# Reshaping an antibody against a bacterial BRCT domain

The target, a bacterial BRCT domain-containing protein: MKQLGIEPKGEKISAKTRAQLAFAGKTFVLTGTLPSMTREEASAKIEALGGRVTGSVSKKTDYVLAGSEAGSKLEKAKELDVKIIDEAEFRKML

The starting antibody Fv: VH: EVKLLESGPGLVQPSQTLSLTCTVSGFSVSRHPVSWVRQPPGKGLEWIAAILLLDVELYNSALKSRLSINRDTSKSQVFLKMNSLQTEDTAIYFCTRQFNVDSPPYWGPGTMVTVSS VL: DIQMTQSPPSLSASLGDKVTITCQASQDVRGWLAWYQQKPGKAPRQLIRYADELGLGTPSRFSGSGSGRDFSFSISNVASEDIASYYCLQENPPGTFGAGTKLEIK

Predicted starting complex, target first:
Amino acid sequence: MKQLGIEPKGEKISAKTRAQLAFAGKTFVLTGTLPSMTREEASAKIEALGGRVTGSVSKKTDYVLAGSEAGSKLEKAKELDVKIIDEAEFRKML
Amino acid sequence: EVKLLESGPGLVQPSQTLSLTCTVSGFSVSRHPVSWVRQPPGKGLEWIAAILLLDVELYNSALKSRLSINRDTSKSQVFLKMNSLQTEDTAIYFCTRQFNVDSPPYWGPGTMVTVSS
Amino acid sequence: DIQMTQSPPSLSASLGDKVTITCQASQDVRGWLAWYQQKPGKAPRQLIRYADELGLGTPSRFSGSGSGRDFSFSISNVASEDIASYYCLQENPPGTFGAGTKLEIK
């Protein structure tokens, strides 16, 4: 029986995406305020799919997930040519 | 201070089920992946299982049919069960918190499991 | 699972030598490759992370290089305290260790 730790029936990640560990080897930086999930919720989804969440943008960063009022991390992402995504794009990857 | 400590039965017989416990302190088992790694005497390290966030379970594909992993956050524990033990399962079993970009890995000292009739 | 082919299985070196160990992954792991040292009776110690970054307290005579599928680990100026087994670990979940390399000093 597969269980989510908090809500067994509240999963928003597809069974196919989980089985593939869609974010294995991918590194994310979160910045700003997301429209419909907390940064803690986004981090948990990333790490449940094998990804890593870090506090600083670097050349190791695959995605900056940016919400409203994103600050210096968004500017660093542009400087390093790191891909920037919003919550809508992120949700499509789940 | 981050610490992990394995506990287990020591000696078990073939065909029995192994139950191992990793007790941790200094972090929450719900917010960090925890892995199990084993090492047969005189041999190399073998990654065997992990529990990720949201209780996603990963297993070494060669062992998957015999393994289960779970955790109890309130007890700060991660559990590994292995069914149908064979003598080849004799090993030191380690639990470890894997490195993150922002933090080093942490390892328990390991616990010896001997499978012998 | 990703297979890691580590070579050689053993090395014999003199004090002061430079030695090199390699690992090849069966698929691209980018830079998510660590090198561990293990002395008898001890838990493994991470020396190198992300292919080439020194771990906390790792002496600078240890180095790593590579990306993708081909990785190298070197010890310059081998010392007696370097007698150990060395393992690569690819860290794209699920993780996979190389078979290990035993270093002896002759």
């Amino acid at each position: 029986m597969k269980q989510l730790g908090i809500e067994p029936k509240g999963e928003k990640i597809s069974a196919k995406t989980r089985a593939q560990l869609a974010f294995a080897g991918k590194t994310f930086v979160l910045t700003g305020t997301l429209p419909s999930m907390t940064r803690e919720e986004a981090s948990a989804k990333i790490e449940a799919l094998g990804g890593r969440v870090t506090g600083s943008v670097s050349k190791k960063t695959d995605y900056v997930l940016a919400g409203s009022e994103a600050g210096s991390k968004l500017e660093k992402a542009k400087e390093l040519d790191v891909k920037i995504i919003d919550e809508a794009e992120f949700r499509k990857m789940l | 201070e981050v610490k992990l400590l394995e506990s287990g039965p020591g000696l078990v017989q073939p065909s029995q089920t192994l139950s191992l416990t990793c007790t941790v302190s200094g972090f929450s088992v719900s917010r960090h992946p925890v892995s199990w790694v084993r090492q047969p005497p005189g041999k190399g390290l073998e990654w065997i299982a992990a529990i990720l966030l949201l209780d996603v379970e990963l297993y070494n594909s060669a062992l998957k049919s015999r393994l289960s992993i779970n955790r109890d956050t309130s007890k700060s524990q991660v559990f590994l069960k292995m069914n149908s033990l064979q003598t080849e399962d004799t090993a030191i079993y380690f639990c470890t918190r894997q490195f993150n970009v922002d933090s080093p890995p942490y390892w328990g000292p390991g616990t010896m499991v001997t499978v012998s009739s | 699972d990703i297979q890691m082919t580590q070579s050689p299985p053993s090395l014999s070196a003199s004090l002061g030598d430079k030695v090199t160990i390699t690992c090849q992954a069966s698929q691209d792991v980018r830079g998510w490759l660590a090198w561990y040292q293990q002395k008898p009776g001890k838990a493994p110690r991470q020396l190198i992370r992300y292919a080439d970054e020194l771990g906390l307290g790792t002496p600078s005579r240890f180095s790593g290089s590579g990306s993708g599928r081909d990785f190298s680990f070197s010890i310059s100026n081998v010392a007696s305290e370097d007698i150990a087994s060395y393992y690569c670990l690819q860290e794209n979940p699920p993780g996979t260790f190389g078979a290990g390399t035993k270093l002896e000093i002759k």

The site spanned a helix carrying Ala44, Glu47 and Ala48, where the heavy chain rested, and loops bearing Gly25, Arg52, Lys60 and Asp62, met mostly by the light chain. H: and L: mark heavy- and light-chain residues, numbered sequentially along each chain; unprefixed residues are the target's.

Every structure and outcome here was computed, and none was tested experimentally. Each trial made two swaps in the reference, the best design up to that point.

## Trial 1

H:Leu52→His and H:Asp55→Asn both fell in CDR-H2. The leucine had grazed Glu47, Ala48 and Gly50, while the aspartate had no stable contact. Carrying these swaps, the binder was probably much weaker than the reference. No reliable pose emerged, so the cause stayed unclear.

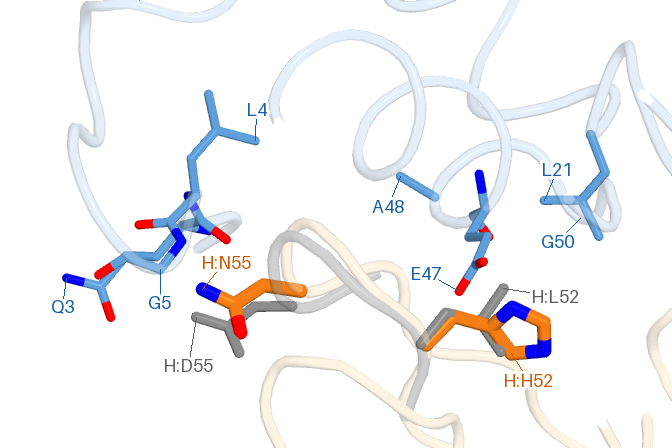
H:Leu52→His and H:Asp55→Asn laid onto the earlier pose near Glu47, Ala48 and Gly50, with old side chains gray, new ones orange and target residues blue. Here and below, any dashes link polar atoms that lie close in one sampled model; the text counts only contacts that most of the models share.

## Trial 2

H:Val101→Gly removed a CDR-H3 side chain lying against Arg52 and Thr54, and L:Gly31→Phe added a ring at an idle CDR-L1 position. This variant was predicted to engage the target more strongly, and became the reference.

The phenylalanine rested on Lys60, the glycine kept only slight contact, and the pose shifted, bringing H:Phe99 onto Arg52. The ring may have profited from lysine's long aliphatic stem, or the glycine may have let its loop settle.

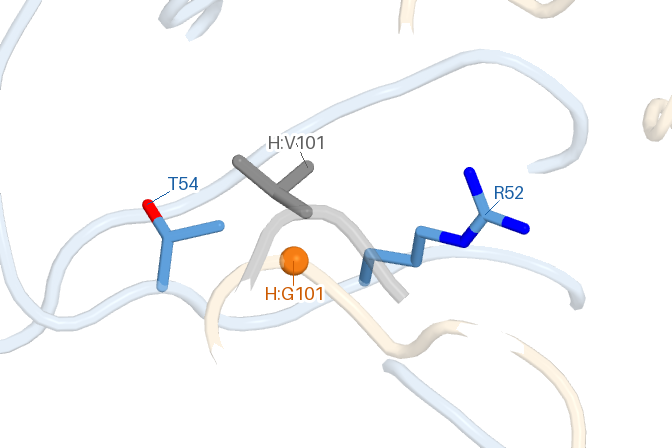
H:Val101→Gly beside Arg52 and Thr54.

## Trial 3

H:Asn100→Arg lengthened a CDR-H3 residue that had brushed Arg52 and Val53. L:Trp32→Phe shrank a ring that covered Gly25, Lys26, Gly51 and Arg52 and hydrogen-bonded to the Gly25 backbone. Once both were made, the modelled grip was far looser than the reference's.

The arginine formed a salt bridge with Glu47, but the phenylalanine lost the hydrogen bond, along with Lys26 and Gly51. Giving up tryptophan's broad face and ring NH may have outweighed the new charge pair.

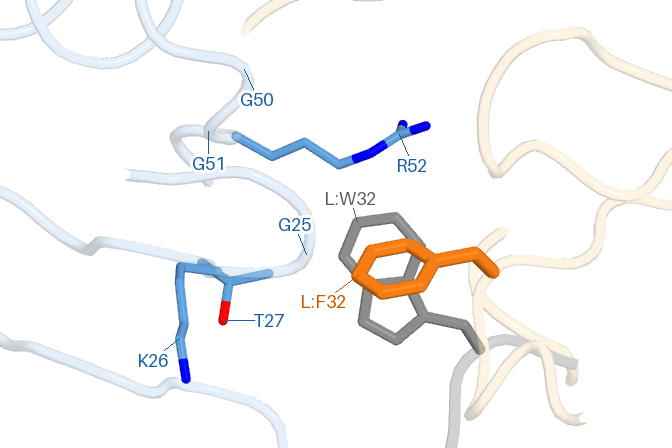
L:Trp32→Phe among Gly25, Lys26, Thr27 and Arg52.

## Trial 4

H:Leu54→Ala trimmed a CDR-H2 residue lying on Ala44, Lys45 and Ala48, while H:Val56→Met lengthened one touching Arg18 and Ala48. The predicted result was a large loss in affinity. With no dependable pose to inspect, disruption of the nonpolar cover over Ala48 was only a guess.

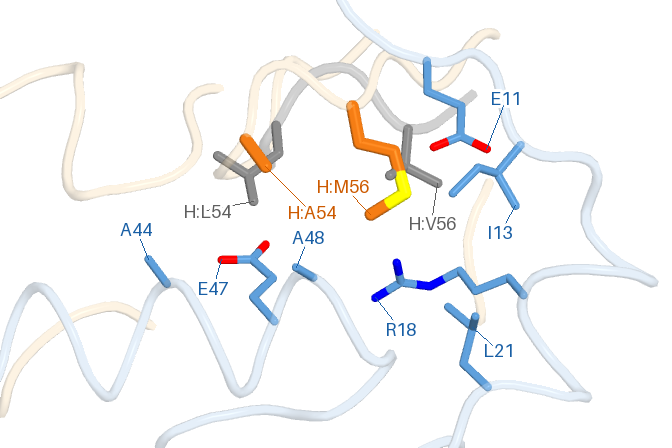
H:Leu54→Ala and H:Val56→Met near Arg18, Ala44 and Ala48.

## Trial 5

H:Asp102→Leu replaced a residue that touched Thr54 and hydrogen-bonded to the Gly55 backbone. L:Tyr50→Arg replaced a CDR-L2 ring lying against Arg52 and Lys60. With this pair, the binder was probably far weaker than the reference.

The leucine made no hydrogen bond, the arginine put a positive charge beside Lys60, and the pose moved. Repulsion in this already basic patch was a plausible contributor.

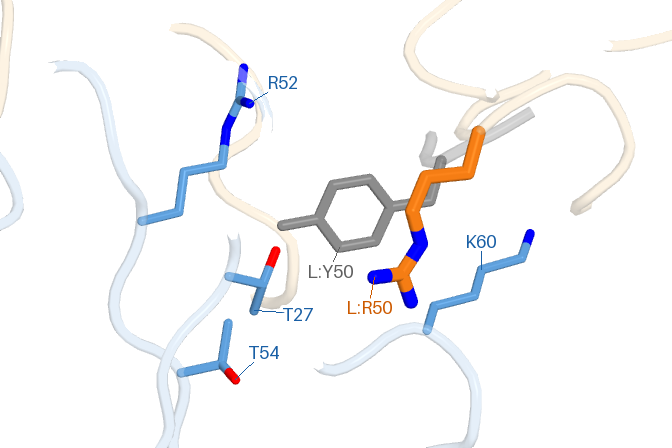
L:Tyr50→Arg near Arg52 and Lys60.

## Trial 6

H:Leu53→Pro changed a CDR-H2 residue resting on Ala44 and Glu47, and H:Asn100→Arg again replaced the asparagine skimming Arg52 and Val53. The variant was computed to engage the target much more strongly, and took over as the reference.

Proline added Ala48 to its contacts, while the arginine lay along Ser43 and Val53 and paired with Glu47. In the shifted pose, H:Arg31 bridged to Glu41. A compact, rigid proline may have seated the loop on the helix, with the arginines matching its acids. Since the same arginine swap featured in trial 3, its partner evidently mattered.

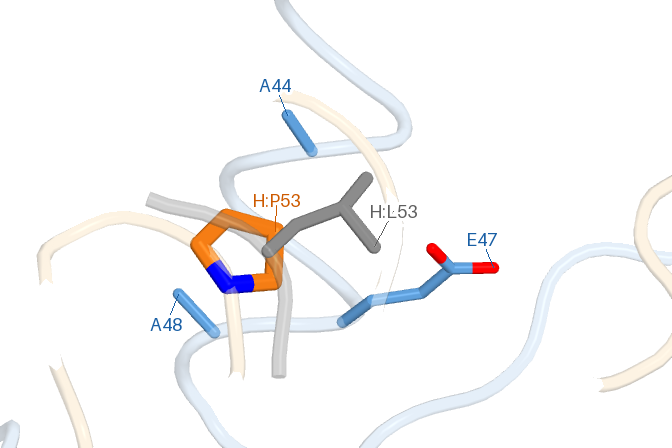
H:Leu53→Pro against Ala44, Glu47 and Ala48.

## Trial 7

H:Pro53→Thr altered the contact with Ala44, Glu47 and Ala48, and L:Trp32→Phe the one with Gly25, Lys26, Gly51 and Arg52. After these swaps, the binder was expected to grip more loosely than the reference.

Threonine hydrogen-bonded to the helix backbone but packed only on Ala44, and phenylalanine touched just Gly25 and Thr27. The new polar bonds apparently could not repay the lost packing.

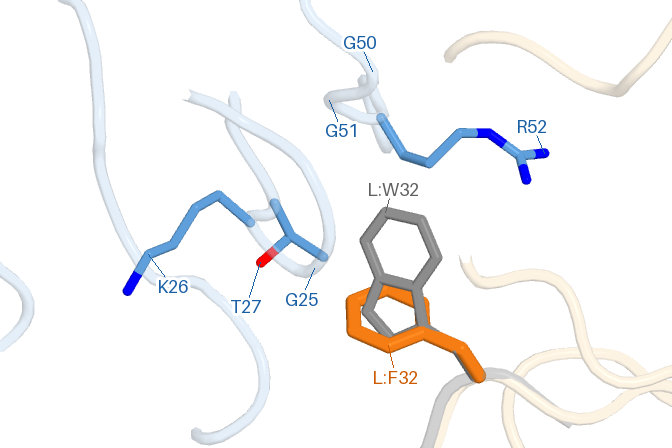
L:Trp32→Phe near Gly25, Thr27, Gly51 and Arg52.

## Trial 8

In CDR-H1, H:Ser28→Asp changed a residue with no lasting contact, and H:Arg31→Tyr one that touched Glu40 and formed a salt bridge with Glu41. Predicted affinity was about unchanged, and the reference stayed.

The aspartate just reached Glu40, while tyrosine lay across Glu40, Glu41 and Ala44. Ring packing may have substituted for the salt bridge, or that bridge may have been worth little.

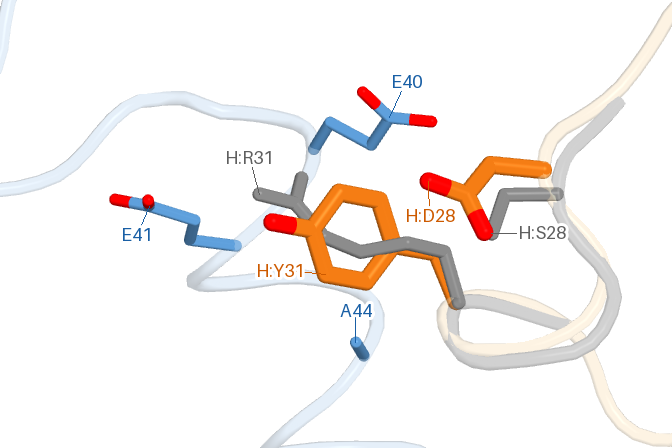
H:Ser28→Asp and H:Arg31→Tyr by Glu40, Glu41 and Ala44, with the old binder laid onto the new pose.

## Trial 9

H:Ser30→Ala affected a CDR-H1 residue without a steady partner, and L:Asp52→Ser removed a CDR-L2 acid paired with Lys60. Carrying both, the binder was probably much weaker than the reference.

Neither new residue held the target, and the pose slid, taking H:Leu52 and H:Pro53 off Ala48. The lost salt bridge was the likelier cause, perhaps because it had helped orient the whole Fv.

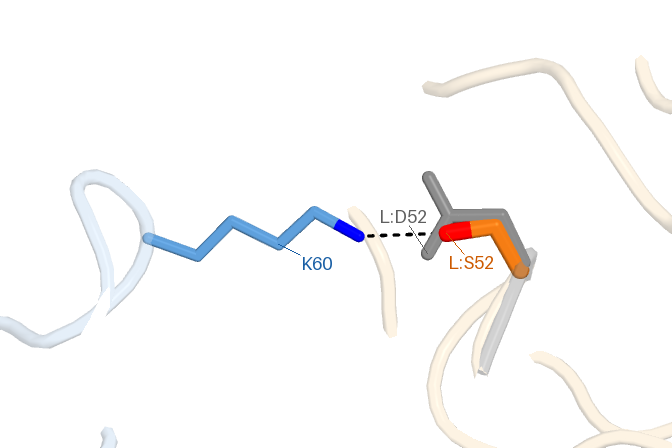
L:Asp52→Ser near Lys60, with the old binder laid onto the new pose.

## Trial 10

H:Phe99→Tyr added a hydroxyl to the ring on Arg52, and L:Trp32→Tyr replaced the ring spanning Gly25, Lys26, Gly51 and Arg52. This variant was modelled as engaging the target less strongly than the reference.

H:Tyr99 hydrogen-bonded to Arg52. L:Tyr32 bonded to Thr27 and the Gly25 and Lys26 backbone but packed only on Gly25, while L:Tyr50 lost its bond to Thr27. Hydroxyls must shed water to form such bonds, so they may have gained little.

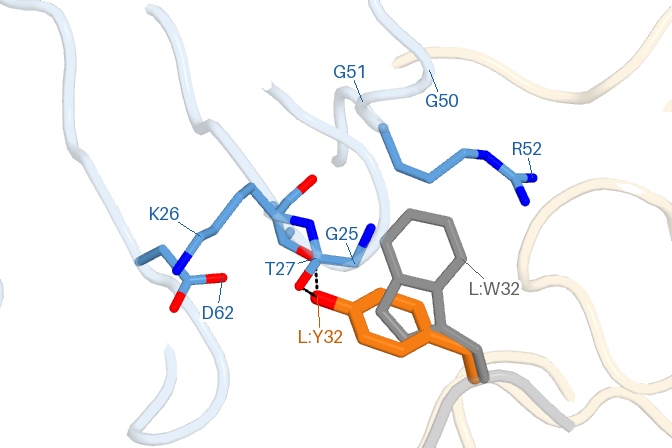
L:Trp32→Tyr beside Gly25, Lys26 and Thr27.

## Trial 11

L:Trp32→Tyr revisited the ring over Gly25 and Arg52, now with L:Arg49→Glu at a framework position that had grazed Thr54. Once these were made, the predicted grip was looser than the reference's.

The glutamate paired with Arg52 and the tyrosine again made hydrogen bonds, but H:Phe99 left Arg52. Every replacement of L:Trp32 had now accompanied a decline, suggesting that the larger ring mattered, though it was never swapped alone.

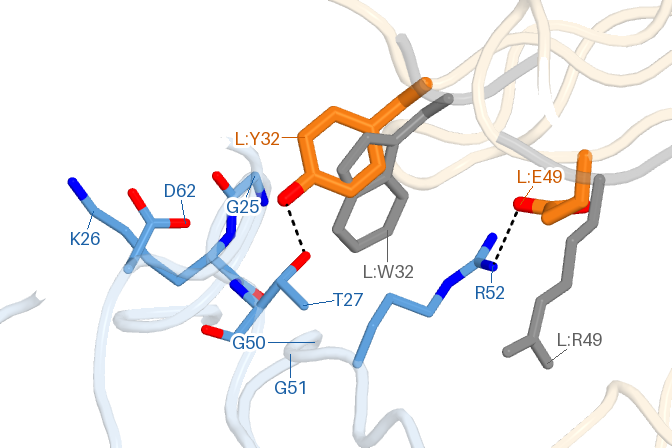
L:Trp32→Tyr and L:Arg49→Glu near Gly25, Thr27 and Arg52.

## Trial 12

H:Gly101→Tyr enlarged a residue bonded backbone to backbone with Val53, and H:Asp102→Leu replaced one that now only brushed Gly55. The computed outcome was a loss in affinity.

Tyrosine kept the Val53 bond and added others to Ser43 and Gly55, while leucine rested on Gly55. The local contacts did not explain the decline, though the pose shifted and H:Leu54 lost Ile13.

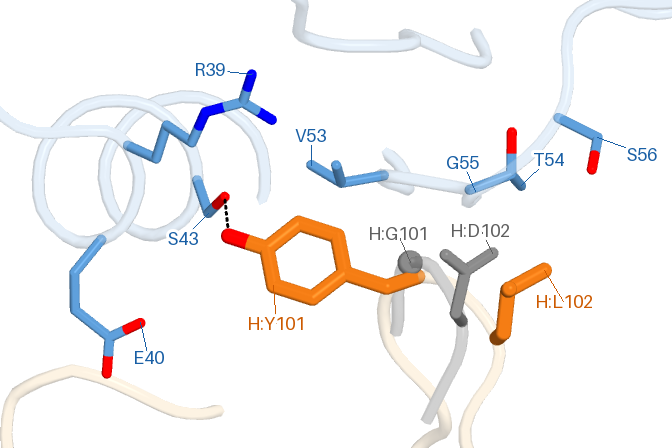
H:Gly101→Tyr and H:Asp102→Leu near Ser43, Val53 and Gly55.

## Trial 13

H:Arg100→Lys changed the residue touching Ser43 and Val53 and paired with Glu47, while H:Asp102→Glu lengthened the acid skimming Gly55. With these charge-preserving swaps, the binder was probably weaker than the reference.

Glutamate settled against Gly55. Lysine kept the Glu47 bridge but lost Ser43 and Val53, hinting that arginine's broad, flat tip supplied fit as well as charge.

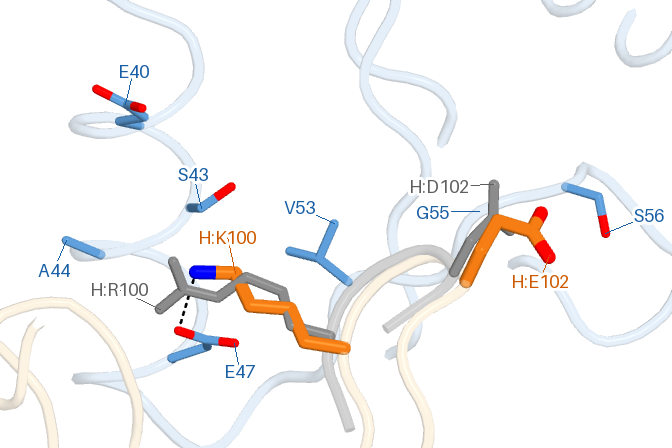
H:Arg100→Lys and H:Asp102→Glu near Ser43, Glu47, Val53 and Gly55.

## Trial 14

H:Phe99→Arg replaced the ring on Arg52. L:Arg30→Trp replaced a CDR-L1 residue that bonded to the Gly25 backbone and paired with Asp62. The variant was predicted to engage the target far less strongly than the reference.

The new arginine hardly reached Glu47 or Arg52, the tryptophan merely leaned on Gly25, and CDR-H2 shifted toward Lys12 and Ile13. Losing either the ring or the polar anchor could have unseated the binder.

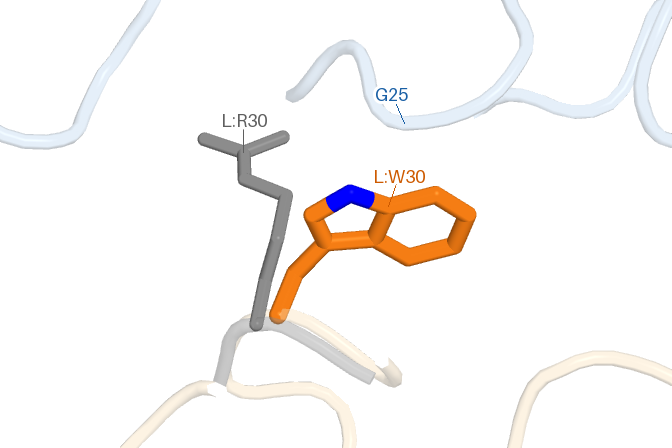
L:Arg30→Trp at Gly25, with the old binder laid onto the new pose.

## Trial 15

H:Arg100→Tyr put a ring where arginine had met Ser43, Val53 and Glu47, and L:Asp52→Glu lengthened an acid paired with Lys60. After both swaps, the binder was expected to hold more loosely than the reference.

Glutamate preserved the Lys60 bridge. Tyrosine touched the same neighbors as arginine and hydrogen-bonded to Ser43, but could not form a salt bridge with Glu47. Together with trial 13, this suggested that the position needed both shape and charge.

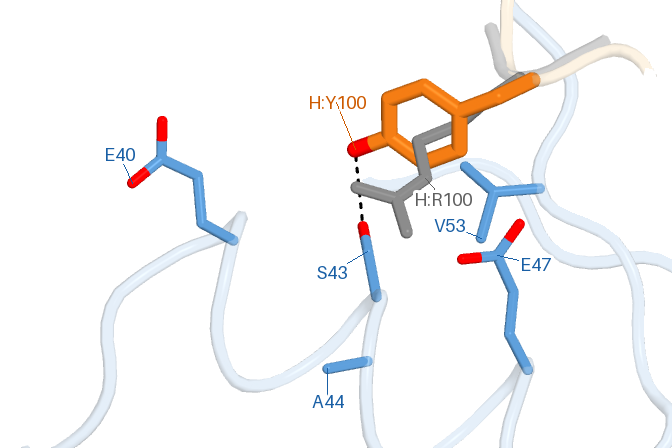
H:Arg100→Tyr among Ser43, Glu47 and Val53.

## Trial 16

L:Arg30→Tyr changed the partner of Gly25 and Asp62, and L:Glu53→Ser removed another CDR-L2 acid paired with Lys60. The prediction was a large loss in affinity.

Tyrosine only rested on Gly25, serine found no stable partner, and CDR-H2 drifted much as in trial 14. That echo suggested L:Arg30 helped fix the pose, although the lost Lys60 bridge may also have counted.

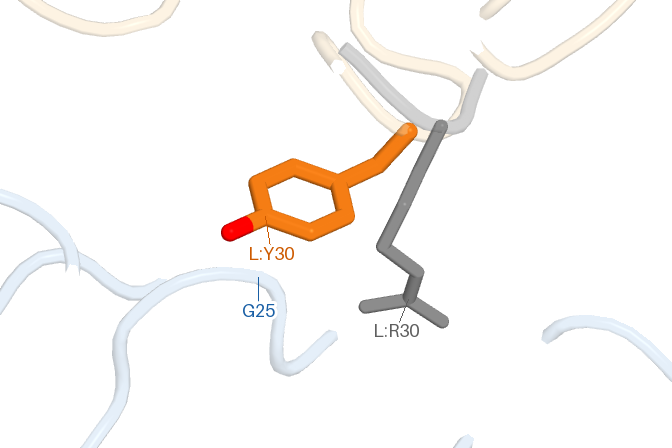
L:Arg30→Tyr at Gly25, with the old binder laid onto the new pose.

## Trial 17

H:Gly101→Leu added bulk at the backbone link to Val53, and L:Asp52→Gly removed a salt bridge to Lys60. Carrying this pair, the binder was probably far weaker than the reference.

It adopted a different pose, with leucine on Arg52 and Thr54, the Val53 bond gone and the glycine out of contact. As in trial 9, the missing acid was a suspect, though leucine may have shared the blame.

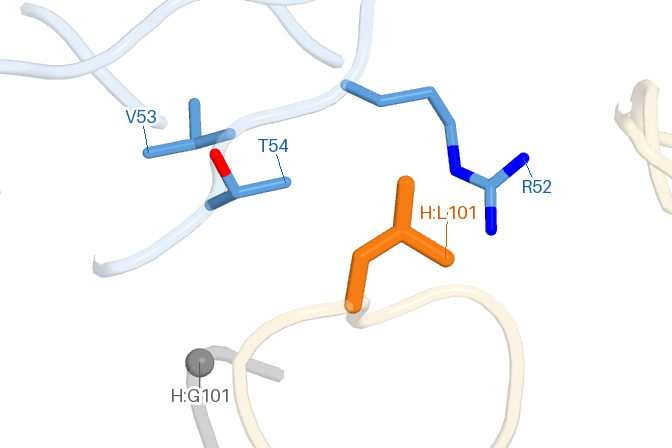
H:Gly101→Leu near Arg52, Val53 and Thr54, with the old binder laid onto the new pose.

## What this target wants

The best design came from trial 6 and carried H:Leu53→Pro, H:Asn100→Arg, H:Val101→Gly and L:Gly31→Phe. It was predicted to bind far more strongly than the start, with a confidently modelled interface.

Its sequence: VH: EVKLLESGPGLVQPSQTLSLTCTVSGFSVSRHPVSWVRQPPGKGLEWIAAILPLDVELYNSALKSRLSINRDTSKSQVFLKMNSLQTEDTAIYFCTRQFRGDSPPYWGPGTMVTVSS VL: DIQMTQSPPSLSASLGDKVTITCQASQDVRFWLAWYQQKPGKAPRQLIRYADELGLGTPSRFSGSGSGRDFSFSISNVASEDIASYYCLQENPPGTFGAGTKLEIK

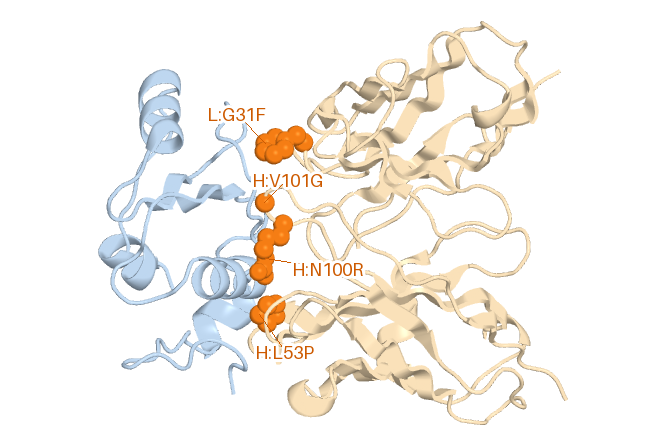
The final complex, with the target pale blue, the binder pale orange and side chains that differ from the start as orange spheres.

Because swaps came in pairs, each position's role remained an inference. On the helix, the predictions favored nonpolar cover for Ala44 and Ala48, centered on H:Pro53 with H:Leu52 and H:Leu54 alongside. They favored arginine at H:100 to pair with Glu47 while lying on Ser43 and Val53, and glycine at H:101 beside the Val53 backbone. H:31 seemed more forgiving, accepting arginine or tyrosine.

Across the loops, they favored aromatic rings and matched charges: H:Phe99 on Arg52, L:Trp32 spanning Gly25 to Arg52, and L:Arg30 holding Gly25 and Asp62. Lys60 was best surrounded by the rings of L:Phe31 and L:Tyr50 and the acids L:Asp52 and L:Glu53.

The predictions argued against removing the light chain's salt bridges, placing a positive charge beside Lys60, shrinking L:Trp32, adding bulk at H:101, and trading broad packing for extra hydrogen bonds.